The target is the 10 kDa chaperonin, with the sequence: MKFYKIIPLLDRVIIKPILKKKKSLIITSETNTKSFKGQVLAVGKGKNNYKMTLKIGDIVLYGKYSGTKIRINNKKYLIMHESDVYAILK

The starting antibody Fv, numbered sequentially along each chain, is: VH: QVQLVQSGAEVKKPGASVKVSCKASGYTFTDYNINWMRQAPGQGLEWMGWIFTANGKATYADKFQGRVTFTLDTSISTAYMELSRLRSDDTAVYYCARDPDPFGGGDIYDIWGQGTLVTVSS VL: DVVMTQSPLSLPVTLGQPASISCRSSQSLLNIFGDSDLHWYLQKPGQSPQLLIYEVSNRASGVPDRFSGSGSGTDFTLKISRVEAEDVGVYYCMQSGYLPPTFGQGTKLEIK

Computed backbone of the complex, before any changes:
Amino acid sequence: MKFYKIIPLLDRVIIKPILKKKKSLIITSETNTKSFKGQVLAVGKGKNNYKMTLKIGDIVLYGKYSGTKIRINNKKYLIMHESDVYAILK
Amino acid sequence: QVQLVQSGAEVKKPGASVKVSCKASGYTFTDYNINWMRQAPGQGLEWMGWIFTANGKATYADKFQGRVTFTLDTSISTAYMELSRLRSDDTAVYYCARDPDPFGGGDIYDIWGQGTLVTVSS
Amino acid sequence: DVVMTQSPLSLPVTLGQPASISCRSSQSLLNIFGDSDLHWYLQKPGQSPQLLIYEVSNRASGVPDRFSGSGSGTDFTLKISRVEAEDVGVYYCMQSGYLPPTFGQGTKLEIK
Repeated sequence: MKFYKIIPLLDRVIIKPILKKKKSLIITSETNTKSFKGQVLAVGKGKNNYKMTLKIGDIVLYGKYSGTKIRINNKKYLIMHESDVYAILK
Repeated sequence: QVQLVQSGAEVKKPGASVKVSCKASGYTFTDYNINWMRQAPGQGLEWMGWIFTANGKATYADKFQGRVTFTLDTSISTAYMELSRLRSDDTAVYYCARDPDPFGGGDIYDIWGQGTLVTVSS
Repeated sequence: DVVMTQSPLSLPVTLGQPASISCRSSQSLLNIFGDSDLHWYLQKPGQSPQLLIYEVSNRASGVPDRFSGSGSGTDFTLKISRVEAEDVGVYYCMQSGYLPPTFGQGTKLEIK
């Protein structure tokens, strides 16, 4: 099977979602945007004066509506700008 | 043919270290991540972590953090797992496995090494 | 960590008869894409594990169609429509939606 290498352009990253474990109690807010957890799989080279902070392998939090779904070789991923990522975990 | 070939069985004393090798052939080593699992005698499988072969960044299961190190020698398409401060309950068969996802991430493991028995006894 | 619980742990089966193995996760495996990251492996005696079913119901390359998987969220099932002698071994479910990935404790299938 031929695999295509996908290289994100500019400040984009490819993320594989990871599920967040539930706590003992859950309190639901009406409009609270839930963050999602994921792993960075690919990182663009950046823009002119913008150097990428994210690295391949980083575990991150990003917004519920961040990024675009993409499908590569029957697997689904998210692609988004680095600025759409809220934080690196550990 | 795509395969992972591991180093041979080892017998170690408590407190020692062991380094298991995993040599890949039949595919581009740096395109696919390597995961490490172990299986104690008569027990199930336990994930130890993975390493991104593209850049050498590893993620370790919390249980092994501080005792295990994953490394690569990309010139010979080989991954290594070193487990230190061995205890008797580290006696297990250790496996390397490939994730066929070209981005990696530890989703599934389509090719496994043959396993390396590490016995820790006084 | 997410606990994967298999049932039964020991499964003696007569050749040619169906077999069914249950796998339950302590938390839902349903992801943002509507998929569940639940996989099945078979470890034949003296061998390394081999991928059998991925993402609930997809057979890995070379796996006979007598193997099928189903389920969603927290409850999953592996079925063998007609057990053959080569099906002997230990079956494991594994989730990869949460970090760390975790395996069930295994179901040993034997011919009686």

All structures and binding effects here are model predictions, and experiments might show something different.

The first design combines heavy-chain Lys57→Gly and Pro100→Phe and is predicted to boost binding over the starting antibody. In CDR-H3, proline only grazes target Phe3, whereas phenylalanine packs against it. Glycine in CDR-H2 gives up just a marginal contact with target Ile56. Better coverage of the target's aromatic ring is a plausible source of the gain, although the two effects are not separated. Both mutations are kept as the baseline.

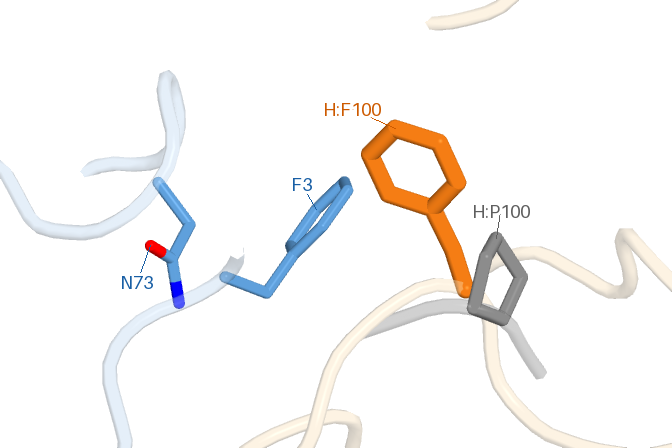
Heavy-chain Pro100→Phe beside target Phe3 and Asn73, with the old side chain in gray, the new one in orange and target residues in blue. In every panel, a dashed line is a polar contact in that particular model; the text counts only contacts that most of the models share.

Heavy-chain Asp31→Ser with Ala54→His is inferior to the baseline by the score. Asp31 in CDR-H1 forms a salt bridge with target Lys5, while the neutral serine makes no lasting contact. Histidine, like alanine before it, only brushes target Ile56. The design appears to surrender a charge pair for nothing in return, and the baseline stands.

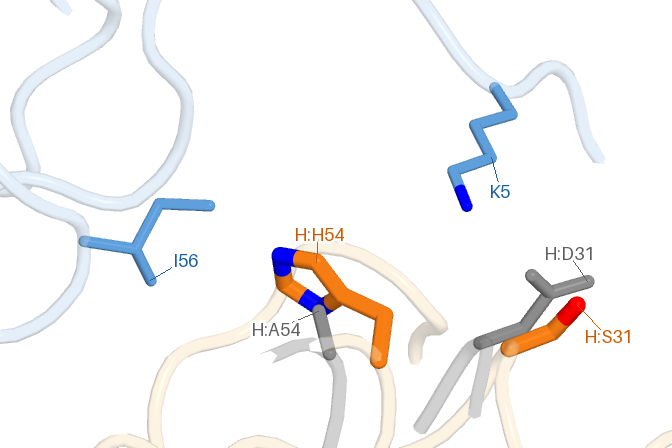
Heavy-chain Asp31→Ser and Ala54→His with target Lys5 and Ile56.

Heavy-chain Asn55→Arg and Asp101→Ser together are predicted to destabilize the complex. Arginine rests against target Ile56 but lacks asparagine's hydrogen bond to its backbone. Serine loses aspartate's hydrogen bond to target Tyr77 and its packing against Phe3 and Asn73, and the salt bridge from heavy-chain Asp107 to target Lys75 also disappears. New contacts elsewhere seem insufficient to replace these polar links, and neither mutation is kept.

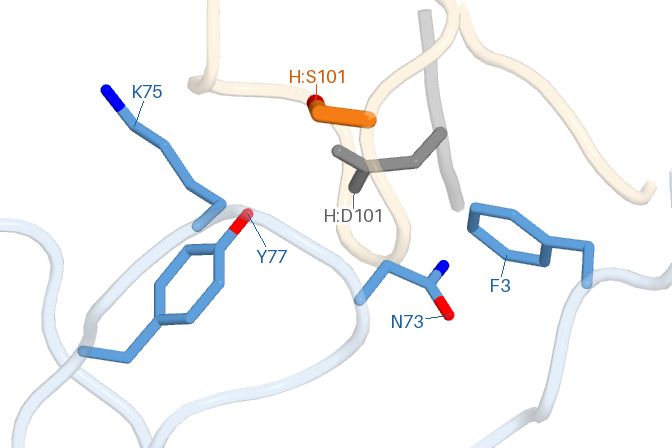
Heavy-chain Asp101→Ser with target Phe3, Asn73, Lys75 and Tyr77.

Light-chain Leu30→Lys with Ser96→Asp gives a predicted loss. Position 30 stays at the fringe of target Leu19. Aspartate in CDR-L3 preserves the backbone hydrogen bond to target Lys16 and adds a salt bridge to it, but heavy-chain Asp107 loses its bridge to target Lys75. One charge pair is thus traded for another, which may explain why the added acid brings no net benefit. The baseline is unchanged.

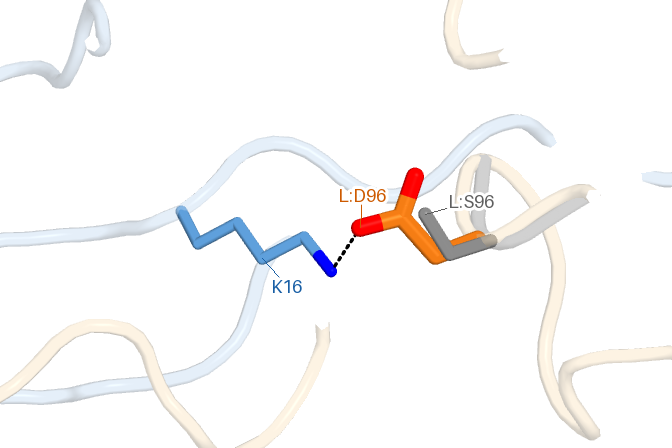
Light-chain Ser96→Asp beside target Lys16.

Heavy-chain Asp101→Tyr with light-chain Pro101→Arg is predicted to stabilize the complex. Tyrosine gives up the hydrogen bond to target Tyr77 but lies against Phe3 and Lys75, where a ring can suit both an aromatic neighbor and a lysine's hydrocarbon stem. Light-chain Asp37 also gains a salt bridge to target Lys75. The arginine replaces a proline with no stable contact and puts positive charge near target Lys16, so its own contacts offer no explanation for the gain. Both mutations enter the baseline.

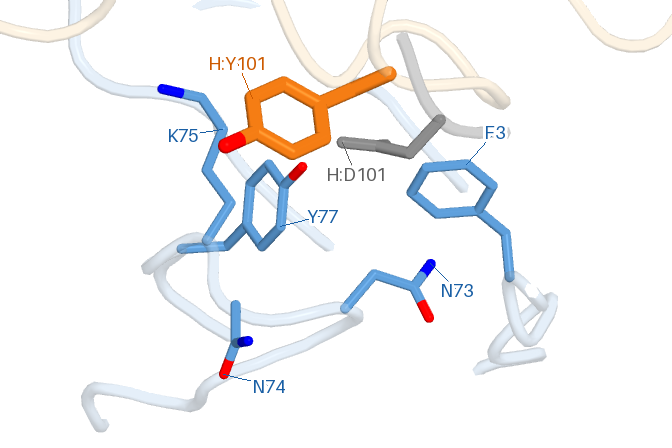
Heavy-chain Asp101→Tyr with target Phe3, Asn73, Asn74, Lys75 and Tyr77.

Heavy-chain Gly105→Glu and light-chain Leu99→Asp are predicted to diminish binding sharply. Glutamate reaches further than glycine, packing against target Lys16 and Tyr77 and hydrogen bonding to the latter. Aspartate keeps leucine's backbone hydrogen bond to target Lys21 but loses its hydrophobic contact with Ile18. Neither acid forms a salt bridge, so the cost of stripping water from them may contribute to the large loss. Both are discarded.

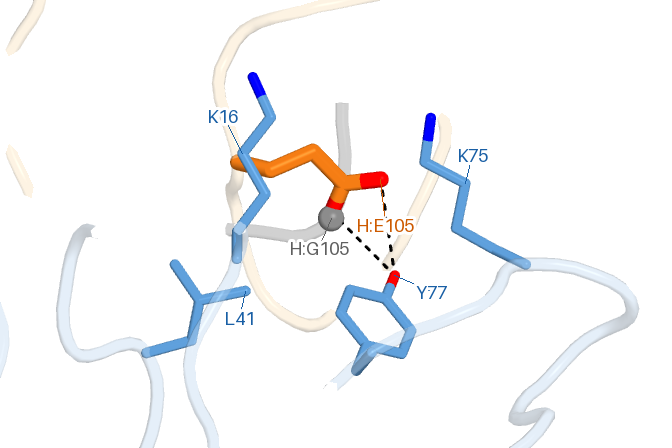
Heavy-chain Gly105→Glu with target Lys16, Leu41, Lys75 and Tyr77.

Heavy-chain Trp50→Thr with Gly105→Leu is about level with the baseline by the score. Threonine loses tryptophan's contact with target Gln39, while leucine packs against target Lys16, Gln39 and Leu41. Heavy-chain Phe52 meanwhile loses its hold on the latter two. Packing appears to be redistributed over much the same surface, and the baseline is retained.

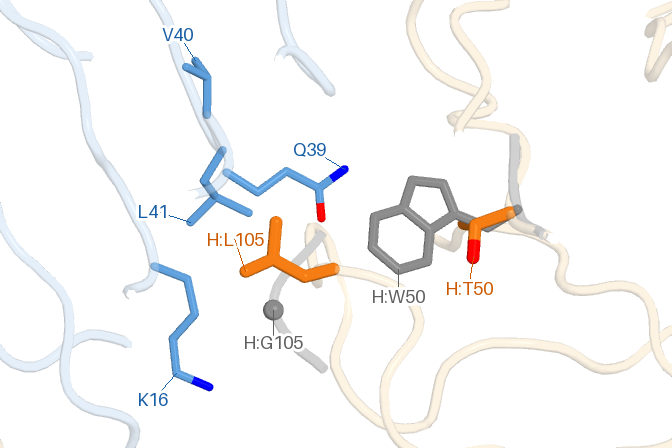
Heavy-chain Gly105→Leu and Trp50→Thr near target Lys16, Gln39, Val40 and Leu41, with the old binder overlaid on the new pose.

The design carrying heavy-chain Asn55→Val and light-chain Phe33→Tyr is inferior by the score. Valine touches target Ile56, but its side chain cannot hydrogen bond to the backbone there, the same loss seen with arginine. Tyrosine in CDR-L1 retains contacts with target Pro17, Lys69, Lys76 and Tyr77 and adds a hydrogen bond to the Tyr77 backbone, but no longer packs against Leu78. Either mutation could be responsible, and neither is carried forward.

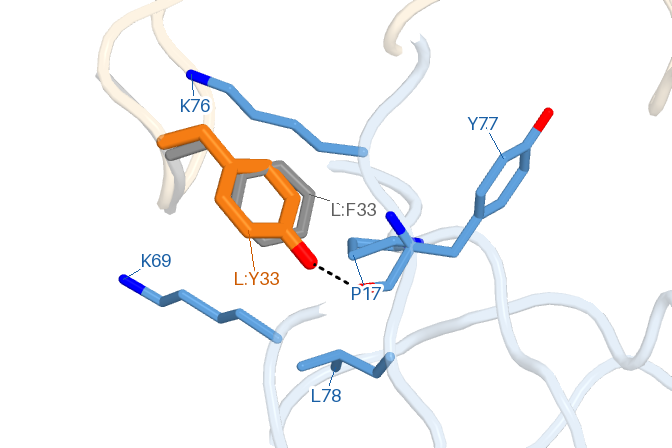
Light-chain Phe33→Tyr with target Pro17, Lys69, Lys76, Tyr77 and Leu78.

Heavy-chain Gly57→Ala with light-chain Pro100→Ala yields a predicted gain. The direct contacts explain little: the heavy-chain alanine just reaches target Ile56, and the light-chain alanine loses proline's faint contact with target Lys21. Elsewhere, heavy-chain Tyr101 gains packing against target Asn73, as does heavy-chain Phe103 against target Ile6 and Ile14, while a contact with target Gln39 and a hydrogen bond to Lys21 lapse. The benefit may come from how the loops settle. Both alanines join the baseline.

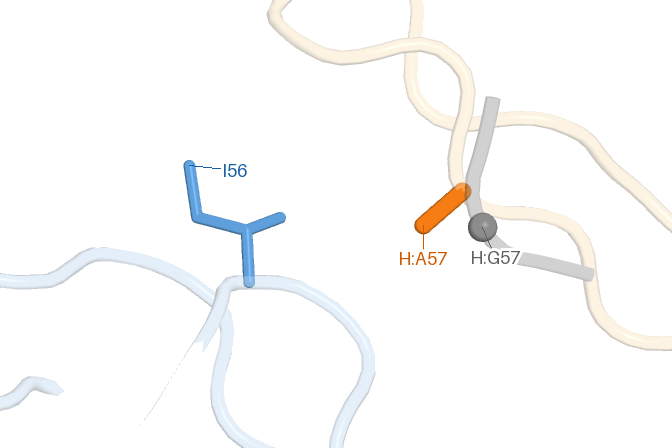
Heavy-chain Gly57→Ala beside target Ile56.

Heavy-chain Pro102→Trp and Gly104→Phe are predicted to destabilize the complex. Tryptophan keeps proline's contact with target Lys5 and exchanges Phe3 for Ala42. Phenylalanine meets target Phe3, whereas glycine only skims Leu41 and Tyr77. Between them, heavy-chain Phe103 loses contact with target Ile14 and Leu41. Replacing both proline and glycine with bulky rings may distort CDR-H3, and the design is set aside.

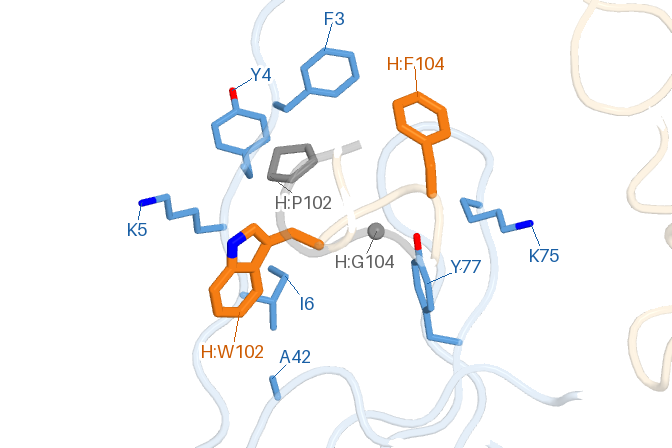
Heavy-chain Pro102→Trp and Gly104→Phe with target residues including Phe3, Lys5, Ala42 and Tyr77.

Heavy-chain Phe52→Glu with light-chain Gly97→Ala is far inferior by the score. In the baseline, Phe52 covers target Gln39, Leu41, Ile56 and Gly57, and Gly97 forms a main-chain hydrogen bond with the backbone of target Leu19. The variant cannot be placed reliably on the target, so its contacts are unknown. A charge would probably suit the largely nonpolar patch poorly, and an added methyl group could disturb the backbone pairing. The baseline keeps both original residues.

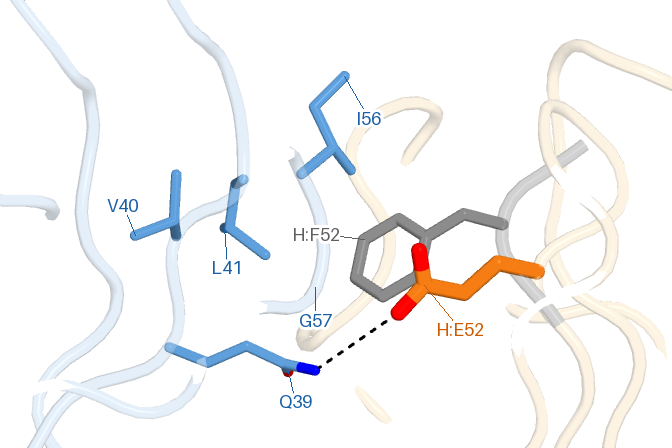
Heavy-chain Phe52→Glu with target Gln39, Val40, Leu41, Ile56 and Gly57.

Heavy-chain Tyr101→Gly and light-chain Asp35→His are predicted to diminish binding. Tyrosine's packing against target Phe3, Asn73 and Lys75 shrinks to a glancing contact with Phe3, and heavy-chain Asp107 loses its bridge to Lys75, as it does in the design with heavy-chain Ser101. Histidine touches target Lys76 without reproducing aspartate's salt bridge. Lost packing and lost charge pairing probably both matter, and the baseline stays.

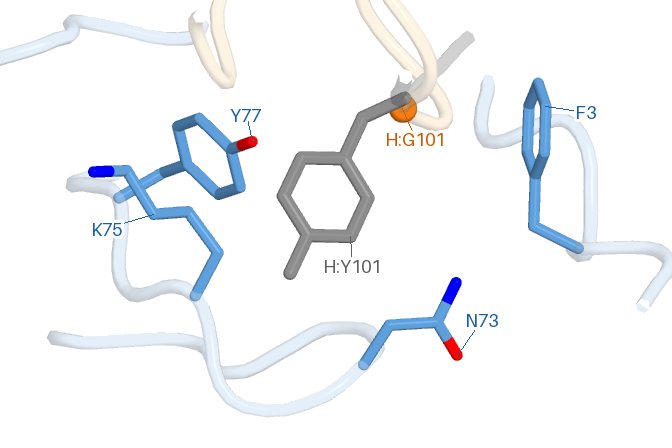
Heavy-chain Tyr101→Gly with target Phe3, Asn73, Lys75 and Tyr77.

Heavy-chain Phe100→Arg with light-chain Ala100→Glu is superior by the score. Arginine packs against target Phe3 as phenylalanine does, suggesting that this site needs reach and a flat surface more than an aromatic ring as such. Glutamate, like alanine, has no persistent target contact, although its charge may complement this lysine-rich protein at a distance. Light-chain Asp37 gains a salt bridge to target Lys16, while heavy-chain Phe103 loses contact with target Leu41. Both mutations pass into the baseline.

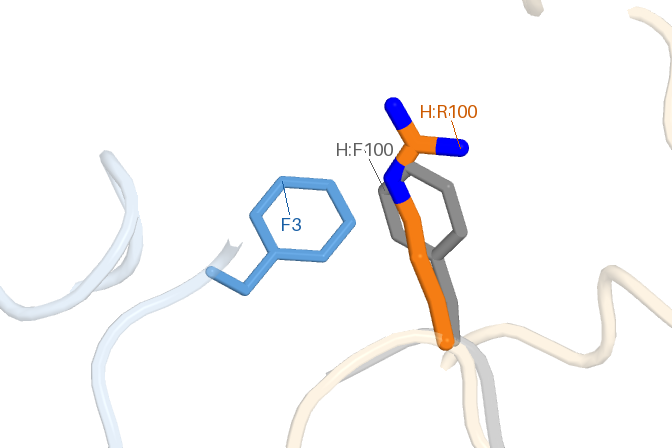
Heavy-chain Phe100→Arg beside target Phe3.

Heavy-chain Phe103→Asn with light-chain Leu99→Tyr leaves predicted binding essentially unchanged. Asparagine exchanges phenylalanine's contact with target Lys5 for packing against Ile6 and a hydrogen bond to its backbone. Tyrosine sits against target Ile59, just as leucine does. The old and new interactions appear comparable, and the baseline is not replaced.

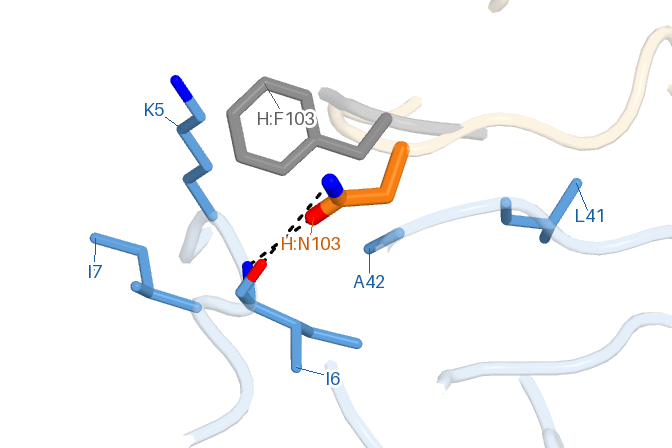
Heavy-chain Phe103→Asn with target Lys5, Ile6, Ile7, Leu41 and Ala42.

Heavy-chain Asp107→Gly with light-chain Leu30→Val produces a predicted loss. Asp107 forms salt bridges with target Lys16 and Lys75, and glycine engages neither. Valine, like leucine, scarcely reaches target Leu19. Heavy-chain Phe103 finds new packing partners, but light-chain Ser96 loses its backbone hydrogen bond to target Lys16. Removal of the acid is the likelier cause, and neither mutation is adopted.

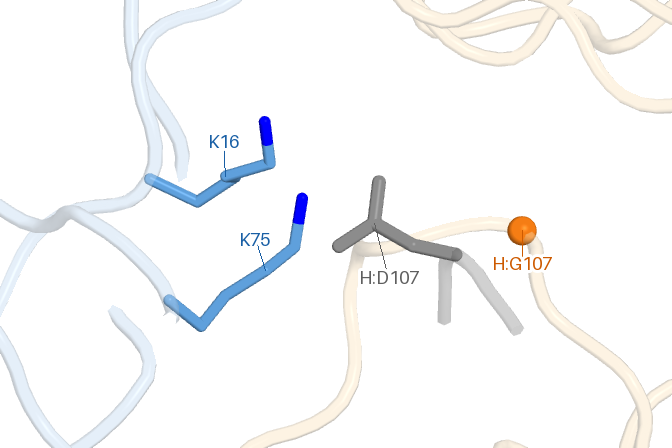
Heavy-chain Asp107→Gly with target Lys16 and Lys75.

The best design overall is therefore the baseline formed by heavy-chain Phe100→Arg and light-chain Ala100→Glu. Relative to the start, it carries heavy-chain Lys57→Ala, Pro100→Arg and Asp101→Tyr, with light-chain Pro100→Glu and Pro101→Arg. It is far superior to the start by the score, and its interface is predicted with confidence.

Its sequence is: VH: QVQLVQSGAEVKKPGASVKVSCKASGYTFTDYNINWMRQAPGQGLEWMGWIFTANGAATYADKFQGRVTFTLDTSISTAYMELSRLRSDDTAVYYCARDRYPFGGGDIYDIWGQGTLVTVSS VL: DVVMTQSPLSLPVTLGQPASISCRSSQSLLNIFGDSDLHWYLQKPGQSPQLLIYEVSNRASGVPDRFSGSGSGTDFTLKISRVEAEDVGVYYCMQSGYLERTFGQGTKLEIK

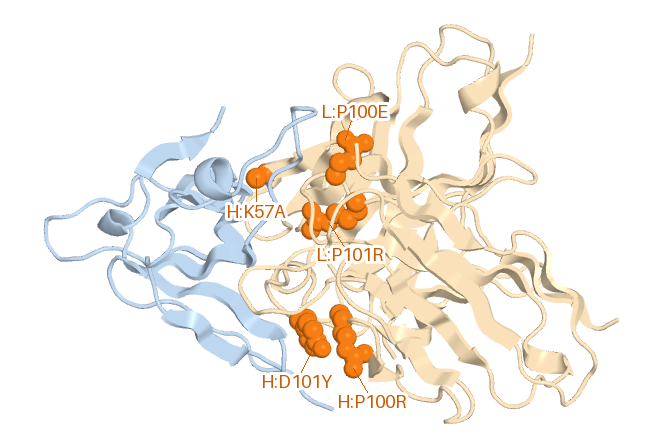
The whole final complex, with the target in pale blue, the binder in pale orange and side chains that differ from the start as orange spheres.

Against this target, the predictions favor acids placed to pair with its lysines. Heavy-chain Asp107 and light-chain Asp37 both engage target Lys16 and Lys75, and light-chain Glu55 also reaches Lys75. Heavy-chain Asp31 pairs with target Lys5, and light-chain Asp1 and Asp35 with target Lys21 and Lys76, respectively.

They also favor large side chains over the target's nonpolar surfaces: heavy-chain Phe52 on target Leu41 and Ile56, heavy-chain Arg100 and Tyr101 around target Phe3, and light-chain Ile32 and Phe33 on target Pro17 and Leu78. Heavy-chain Asn55 and light-chain Gly97 supply hydrogen bonds to the target backbone, while heavy-chain position 103 appears to accept asparagine and light-chain position 99 tyrosine.

Because the mutations come in pairs, individual preferences remain inferences. On that footing, the predictions argue against removing paired acids, shrinking heavy-chain position 101, crowding heavy-chain positions 102 and 104 with rings, and introducing acids at heavy-chain positions 52 and 105 or light-chain position 99.